Designing a minibinder for the endodeoxyribonuclease RusA

Our target is the endodeoxyribonuclease RusA from Terriglobus, with this sequence: MTAISLRVPLVPPSVNHYKLPIERRSRLGRTCLGFRVTPEGKAFKAAIAIAAKGQSIAPATQRERDKIRYYLAVTIVLGPGQRGDGDNFWKCIADGLVEAGVIHSDARVKVWHLELDDEDRTNPRTEIFASVMNGEK

We start from this minibinder: QSYNIEDYIQVFFRFIGDEKQQEIGTKLLKEVFETNSLEVMEEFIEELEEGAEESEDEDEREFLLILAVILKVMLQFFKDYQEFRQEQQQ

Modelled complex:
């Protein structure tokens, strides 16, 4: 399988609603900044996992995984009252695809494309197309 | 590939580790799946989302939201399947 299309019937949380900053203490006593994934972020990633149904475009061998190049195209169809101001939706989507096993690493995504669609607000959703770019034989 | 209730339950367990919540969620998912009713699914989704909005307990809100999104994906599958069957018969 070298390409997959997923339809997720919700809009991802923005980065501000995917991870919340928390204060942590390092072993040296310094205050450090950390992050916790929100319930909304976990829910969106669960939706990706269900929609993916264990499908994957990741190669079987580590040798191939080290060289593969992924293309990722995402269309977010906004719902009522939602703004598409270019906030970073990428992190939740990428994490979800890796955790679902669709791709093995987001570091191998070499080209990505994001479209925001606000012309039909009656069916909010996230459409994800993922493929192998290099056409390796 | 056909949609299987066990696939929904397996994903639910990946995101909810508490055994009591797993038991409650499994029962709900099976009941909704067996009703095979878009209206029942829509009603449950609305109730889960409203409960999550009103909840002050973050663990409860997480549980309700994860159930709701799994039902949303299930609902979309049932809608797509009904459309497929109608096209086959018309």
């Amino acid at each position: 399988m070298t390409a997959i299309s997923l339809r997720v019937p919700l809009v991802p949380p923005s980065v501000n609603h995917y991870k919340l900053p928390i204060e942590r203490r390092s072993r040296l006593g310094r205050t450090c900044l950390g992050f916790r994934v929100t319930p909304e972020g976990k829910a969106f990633k669960a939706a990706i996992a269900i929609a993916a149904k264990g499908q994957s475009i990741a190669p079987a061998t580590q040798r191939e995984r080290d060289k593969i190049r992924y293309y990722l195209a995402v269309t977010i169809v906004l719902g009522p009252g939602q703004r598409g101001d270019g906030d970073n939706f990428w992190k939740c989507i990428a994490d979800g695809l890796v955790e679902a096993g669709v791709i093995h690493s987001d570091a191998r995504v070499k080209v990505w494309h994001l479209e925001l669609d606000d012309e039909d607000r009656t069916n909010p959703r996230t459409e994800i197309f993922a493929s192998v770019m290099n056409g390796e034989k | 590939q056909s949609y299987n209730i066990e696939d929904y339950i397996q994903v639910f367990f990946r995101f909810i580790g508490d055994e009591k919540q797993q038991e409650i969620g499994t029962k709900l998912l099976k009941e909704v799946f067996e009703t095979n009713s878009l209206e029942v699914m829509e009603e449950f989704i609305e109730e889960l989302e409203e409960g999550a909005e009103e909840s002050e307990d973050e663990d409860e809100r997480e549980f309700l939201l994860i159930l709701a999104v799994i039902l949303k994906v299930m609902l979309q599958f049932f809608k797509d399947y009904q459309e497929f069957r109608q096209e086959q018969q018309q």

Every structure and effect we discuss is a computational prediction, judged at the binding interface, and none is measured.

1. Our first mutant is E6Q, and its predicted class is affinity-neutral. Binder Glu6, in helix 1, trades its negative charge for an amide. Neither version settles into a reliable position on the target, so we have no contacts to compare. The starting design remains our baseline, meaning the best design so far.

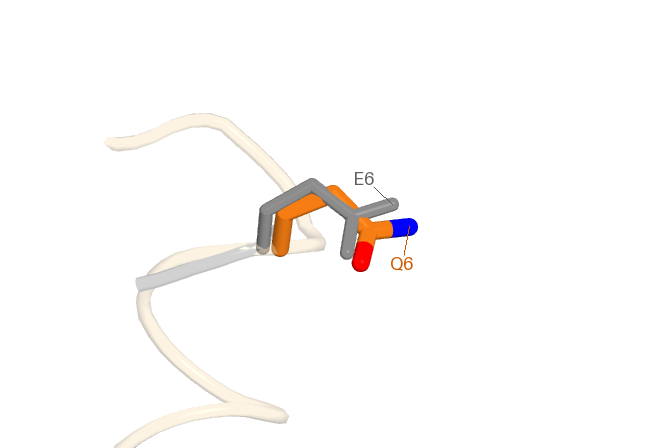
E6Q has no target residue near enough to draw; in these close-ups the old side chain is gray, the new one orange and target residues blue. Dashes in these pictures mark polar contacts in a single prediction; the discussion ignores those that don't recur across predictions.

2. L65W in the binder is expected to lower affinity for the target. A bulky indole replaces Leu65 in helix 4. The binder's placement is uncertain before and after, so contacts cannot explain the drop. We keep leucine.

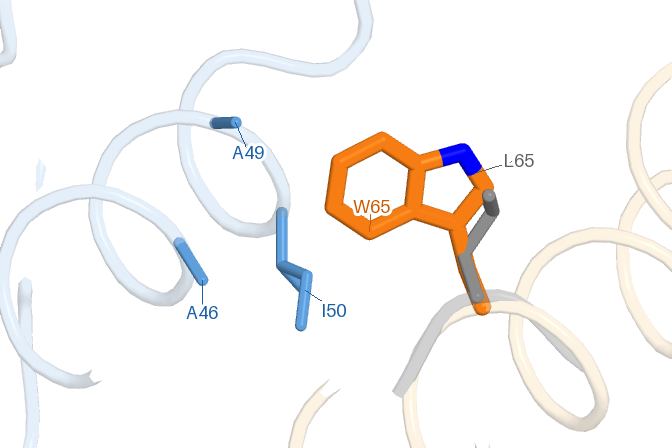
L65W with target Ala46, Ala49 and Ile50, the old binder overlaid on the new pose.

3. Consider E62L. Relative to the baseline, predicted affinity is lowered. Binder Glu62, also in helix 4, goes from acidic to hydrophobic, but we still have no trustworthy complex in which to look for a cause. Glutamate stays.

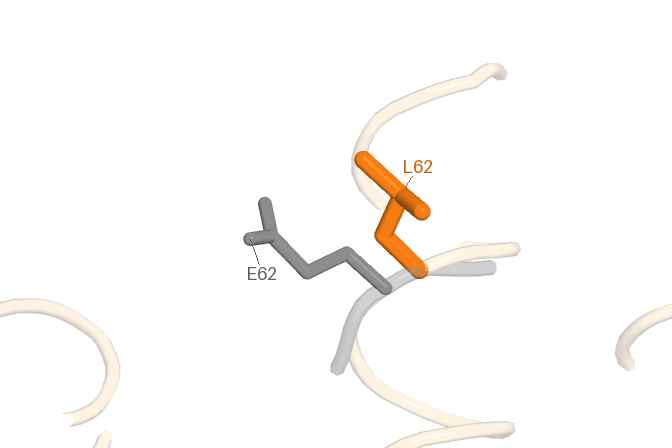
E62L, the old binder overlaid on the new pose, with no target residue in drawing range.

4. For F84R, the computed verdict is a gain. The binder now has a credible pose, although Arg84, late in helix 4, makes no lasting contact with the target. The effect seems indirect: perhaps exchanging a hydrophobic ring for a charge discourages competing arrangements. This mutant becomes the baseline.

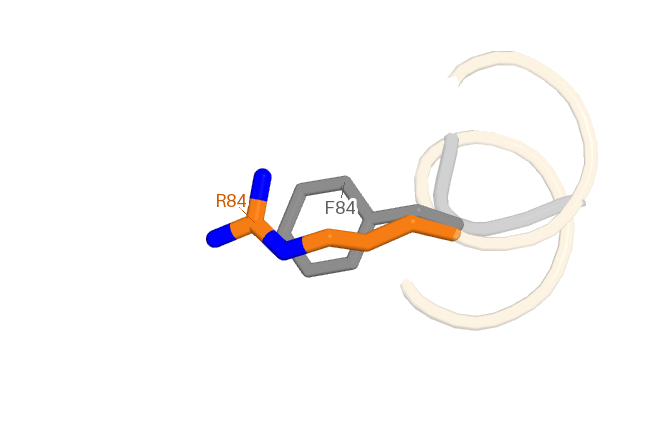
F84R, with no target residue near enough to show.

5. We evaluate F15W, and the predicted effect on binding is unfavorable. In the baseline, binder Phe15 in helix 1 lies against target Lys45 and Ala46. With tryptophan, the pose becomes uncertain. The larger ring may not fit against this target helix, and we keep phenylalanine.

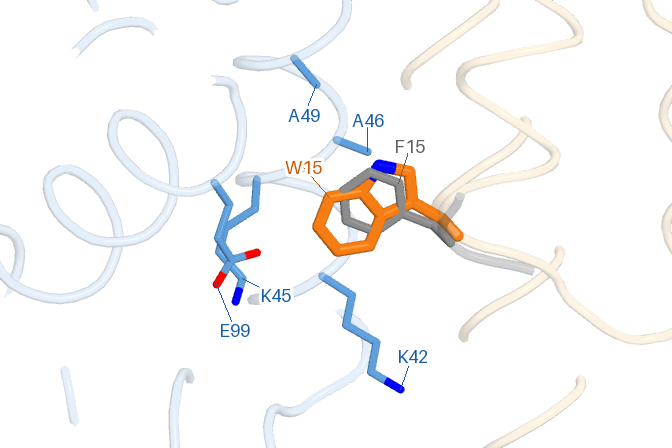
F15W with target Lys42, Lys45, Ala46, Ala49 and Glu99.

6. Prediction places D57T above the baseline. Binder residue 57 sits in a loop and has no consistent contact with the target as either aspartate or threonine. Removing a charge from this acidic stretch might help the loop, but the contacts give no explanation. We carry D57T forward alongside F84R.

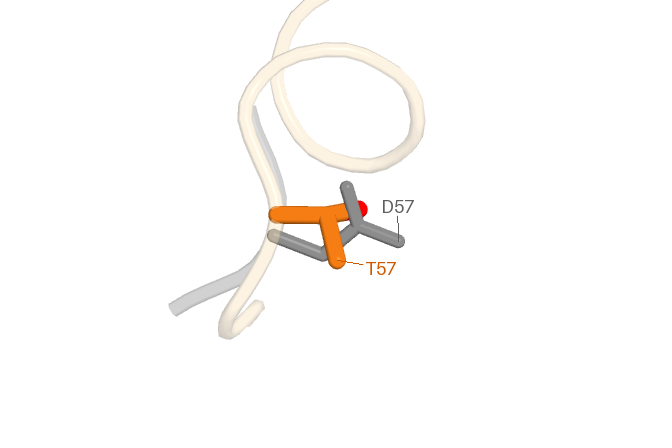
D57T, with no target residue close enough to appear.

7. The mutant V69M is classed as strongly affinity-reducing in the prediction. Binder Val69, in helix 4, nestles against target Leu10, Ala43 and Ala47. Methionine is hydrophobic too, but longer, and the binder loses its defined placement. That suggests there is little spare room here. The baseline stands.

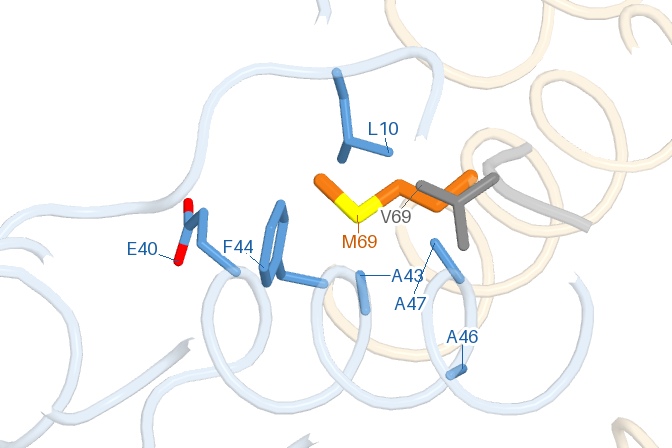
V69M, overlaid on the earlier pose, with target Leu10, Glu40, Ala43, Phe44, Ala46 and Ala47.

8. R61P in the binder is expected to lower affinity sharply. Binder Arg61, in helix 4, rests on target Pro39 and forms a salt bridge with target Glu40. With proline, no reliable pose remains. Proline cannot supply the positive charge and may also distort the helix; either could contribute. We keep arginine.

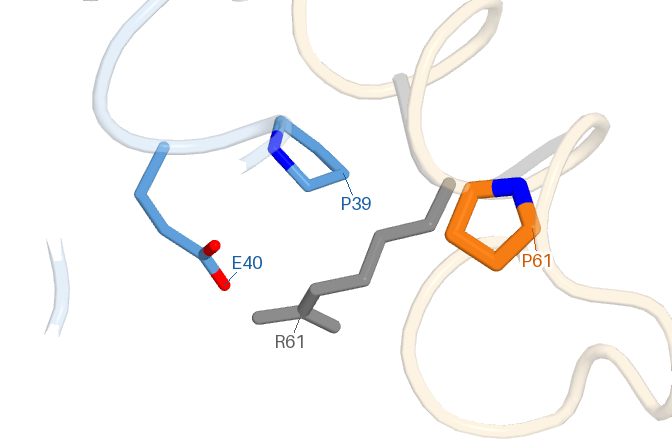
R61P with target Pro39 and Glu40.

9. Consider V69Q. Predicted affinity falls far below the baseline. Valine's packing against target Leu10, Ala43 and Ala47 again gives way to an uncertain pose. Glutamine brings a polar group to a nonpolar patch, but it also shares methionine's extra length, so size is the likelier common cause. We drop this mutant.

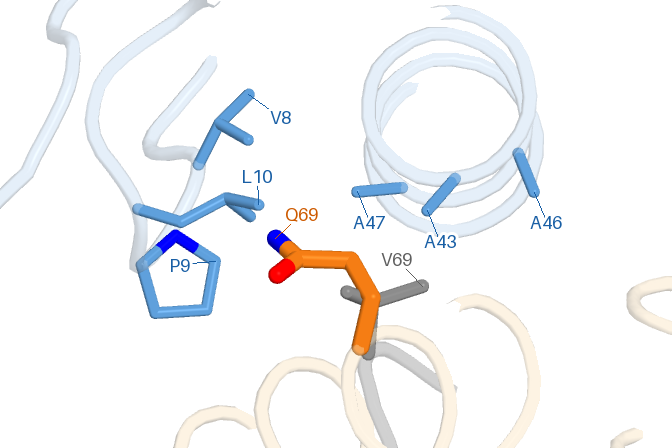
V69Q, overlaid on the earlier pose, with target Val8, Pro9, Leu10, Ala43, Ala46 and Ala47.

10. For I66M, the computed verdict is a large loss. Binder Ile66, in helix 4, presses against target Lys42 and Ala43, whereas the mutant has no dependable placement. The two side chains are similar in volume, so isoleucine's compact, branched shape probably matters. We retain it.

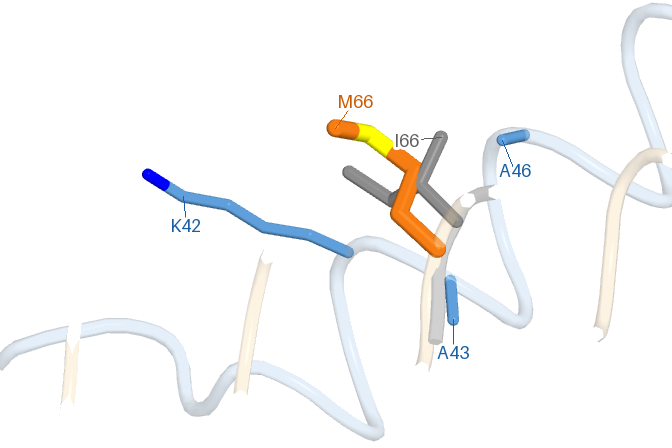
I66M, overlaid on the earlier pose, with target Lys42, Ala43 and Ala46.

11. We evaluate Y8F, and the predicted call is unfavorable. Binder residue 8, in helix 1, leans on target Ile50 with either ring. Only the hydroxyl is removed, and the contacts do not reveal why that matters. Tyrosine stays.

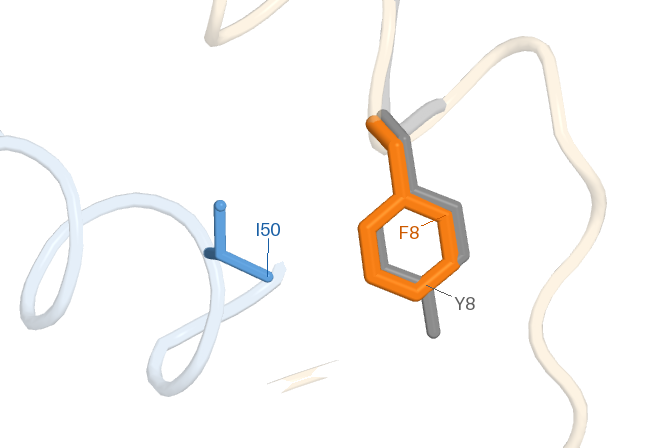
Y8F with target Ile50.

12. Prediction places I66W far below the baseline. Tryptophan still touches target Lys42 but loses isoleucine's contact with Ala43, and the binder shifts. Binder Tyr3 comes away from target Ile50 and Lys53, and the salt bridge from binder Arg61 to target Glu40 breaks. As with methionine, a longer reach seems to suit this spot poorly, and here we see the cost spread across the interface. We keep isoleucine.

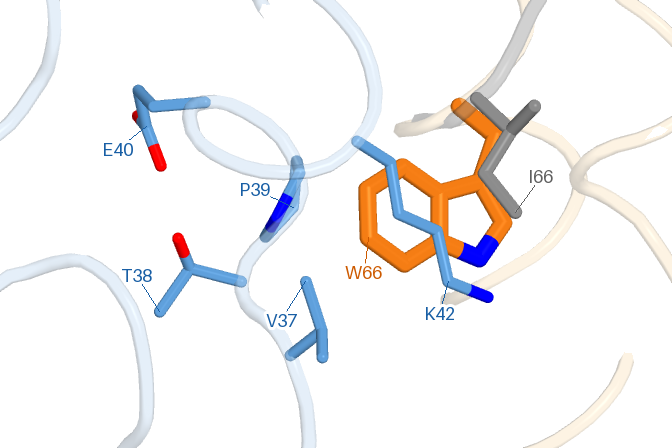
I66W with target Val37, Thr38, Pro39, Glu40 and Lys42, the old binder overlaid on the new pose.

13. The mutant E62D has a predicted class of strongly affinity-reducing. In the current baseline, binder Glu62 lies against target Pro39 and Lys42 and forms a salt bridge with that lysine. Aspartate keeps the charge but is one carbon shorter, and the pose becomes unreliable. Both reach and charge may matter, which would also fit the earlier leucine result, although that mutant had no clear pose to inspect. Glutamate stays.

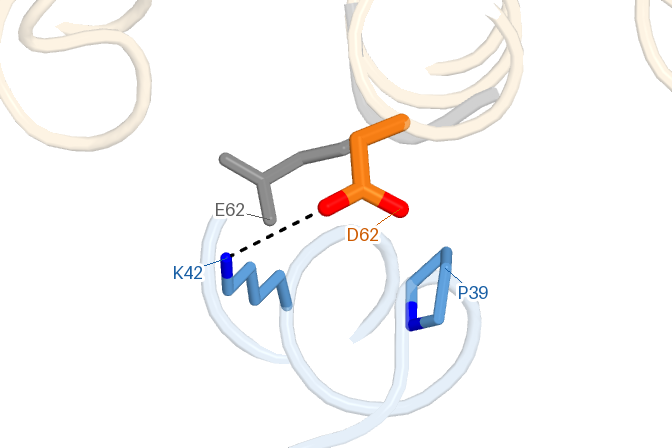
E62D with target Pro39 and Lys42.

14. D80W in the binder is expected to weaken binding greatly. Binder Asp80, in helix 4, forms a salt bridge with Arg7 on a target strand. With tryptophan, we can no longer place the binder confidently. The lost charge pair, the added bulk or both may be responsible. We keep aspartate.

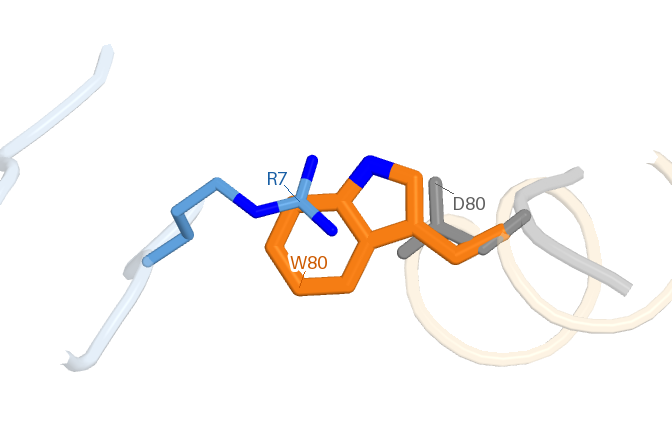
D80W, overlaid on the earlier pose, with target Arg7.

15. Consider F44K. Relative to the baseline, predicted affinity is raised. Binder residue 44, in helix 3, has no persistent contact with the target before or after. As at position 84, a phenylalanine gives way to a positive charge, and any benefit is presumably indirect. F44K joins the baseline.

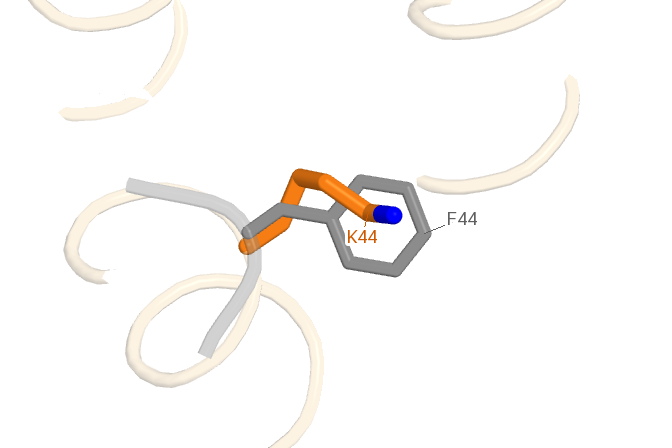
F44K, with no target residue within drawing range.

16. For V69A, the computed verdict is a gain. Binder Ala69 still touches target Leu10 and Ala43 but gives up Ala47, while binder Lys72 now packs against target Leu10. A smaller side chain may let helix 4 settle more snugly, which fits the large losses with methionine and glutamine. We carry V69A forward.

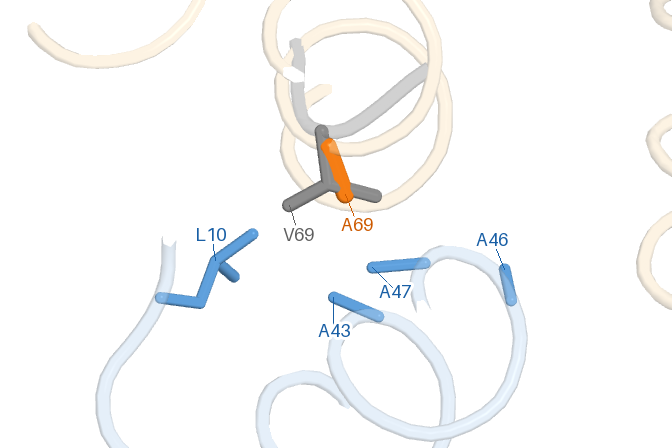
V69A with target Leu10, Ala43, Ala46 and Ala47.

17. We evaluate S2F, and the predicted effect on binding is neutral. Binder Ser2, in the N-terminal loop, only grazes target Lys53, and phenylalanine finds no lasting contact. The ring appears to have nothing to hold here, so the baseline is unchanged.

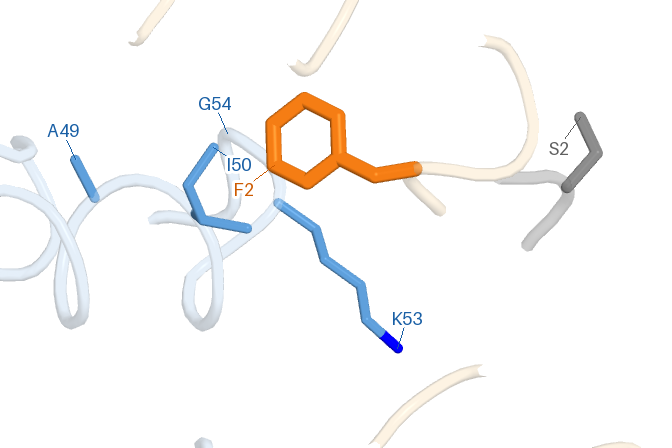
S2F with target Ala49, Ile50, Lys53 and Gly54, the old binder overlaid on the new pose.

Our best design is therefore F84R+D57T+F44K+V69A. It has a confidently modelled interface and is predicted to bind far better than the start. Here is its sequence: QSYNIEDYIQVFFRFIGDEKQQEIGTKLLKEVFETNSLEVMEEKIEELEEGAEESETEDEREFLLILAAILKVMLQFFKDYQERRQEQQQ

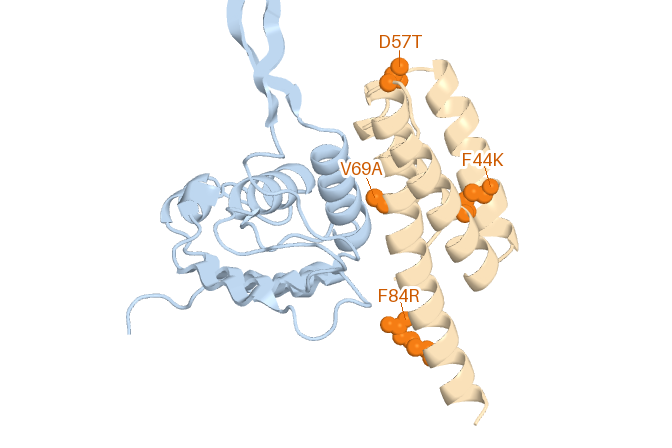
The final complex, with the target pale blue, the binder pale orange and the side chains that differ from the start as orange spheres.

So what does this target want? The predictions favor a binder that lays helices 4 and 1 over the alanine-rich target helix running from Pro39 to Ala51. In the middle, they favor closely fitting nonpolar side chains. Binder Leu65 covers target Pro39 and Glu40, branched Ile66 meets Lys42 and Ala43, and small Ala69 sits against Leu10 and Ala43. Binder Ile70, Val73 and Phe77 gather around target Ile50, while binder Lys72 rests on target Pro9 and Leu10. From helix 1, Tyr8 and Val11 also meet target Ile50, and Phe15 covers target Lys42, Lys45 and Ala46.

Around this core, the predictions favor matched charges: binder Arg61 with target Glu40, binder Glu62 with target Lys42, and binder Asp80 with target Arg7. The model also pairs binder Glu58 with target Arg36, and shows hydrogen bonds from binder Gln76 to target Arg7 and from binder Arg14 to the backbone of target Glu99, although no mutation tests these three. Away from the interface, basic residues at binder positions 44 and 84 and threonine at 57 are favored.

The predictions argue against tryptophan at binder positions 15, 65, 66 and 80, longer side chains at 66 and 69, proline at 61, removing the hydroxyl of Tyr8, and shortening or neutralizing Glu62. Overall, they favor a close fit over added bulk.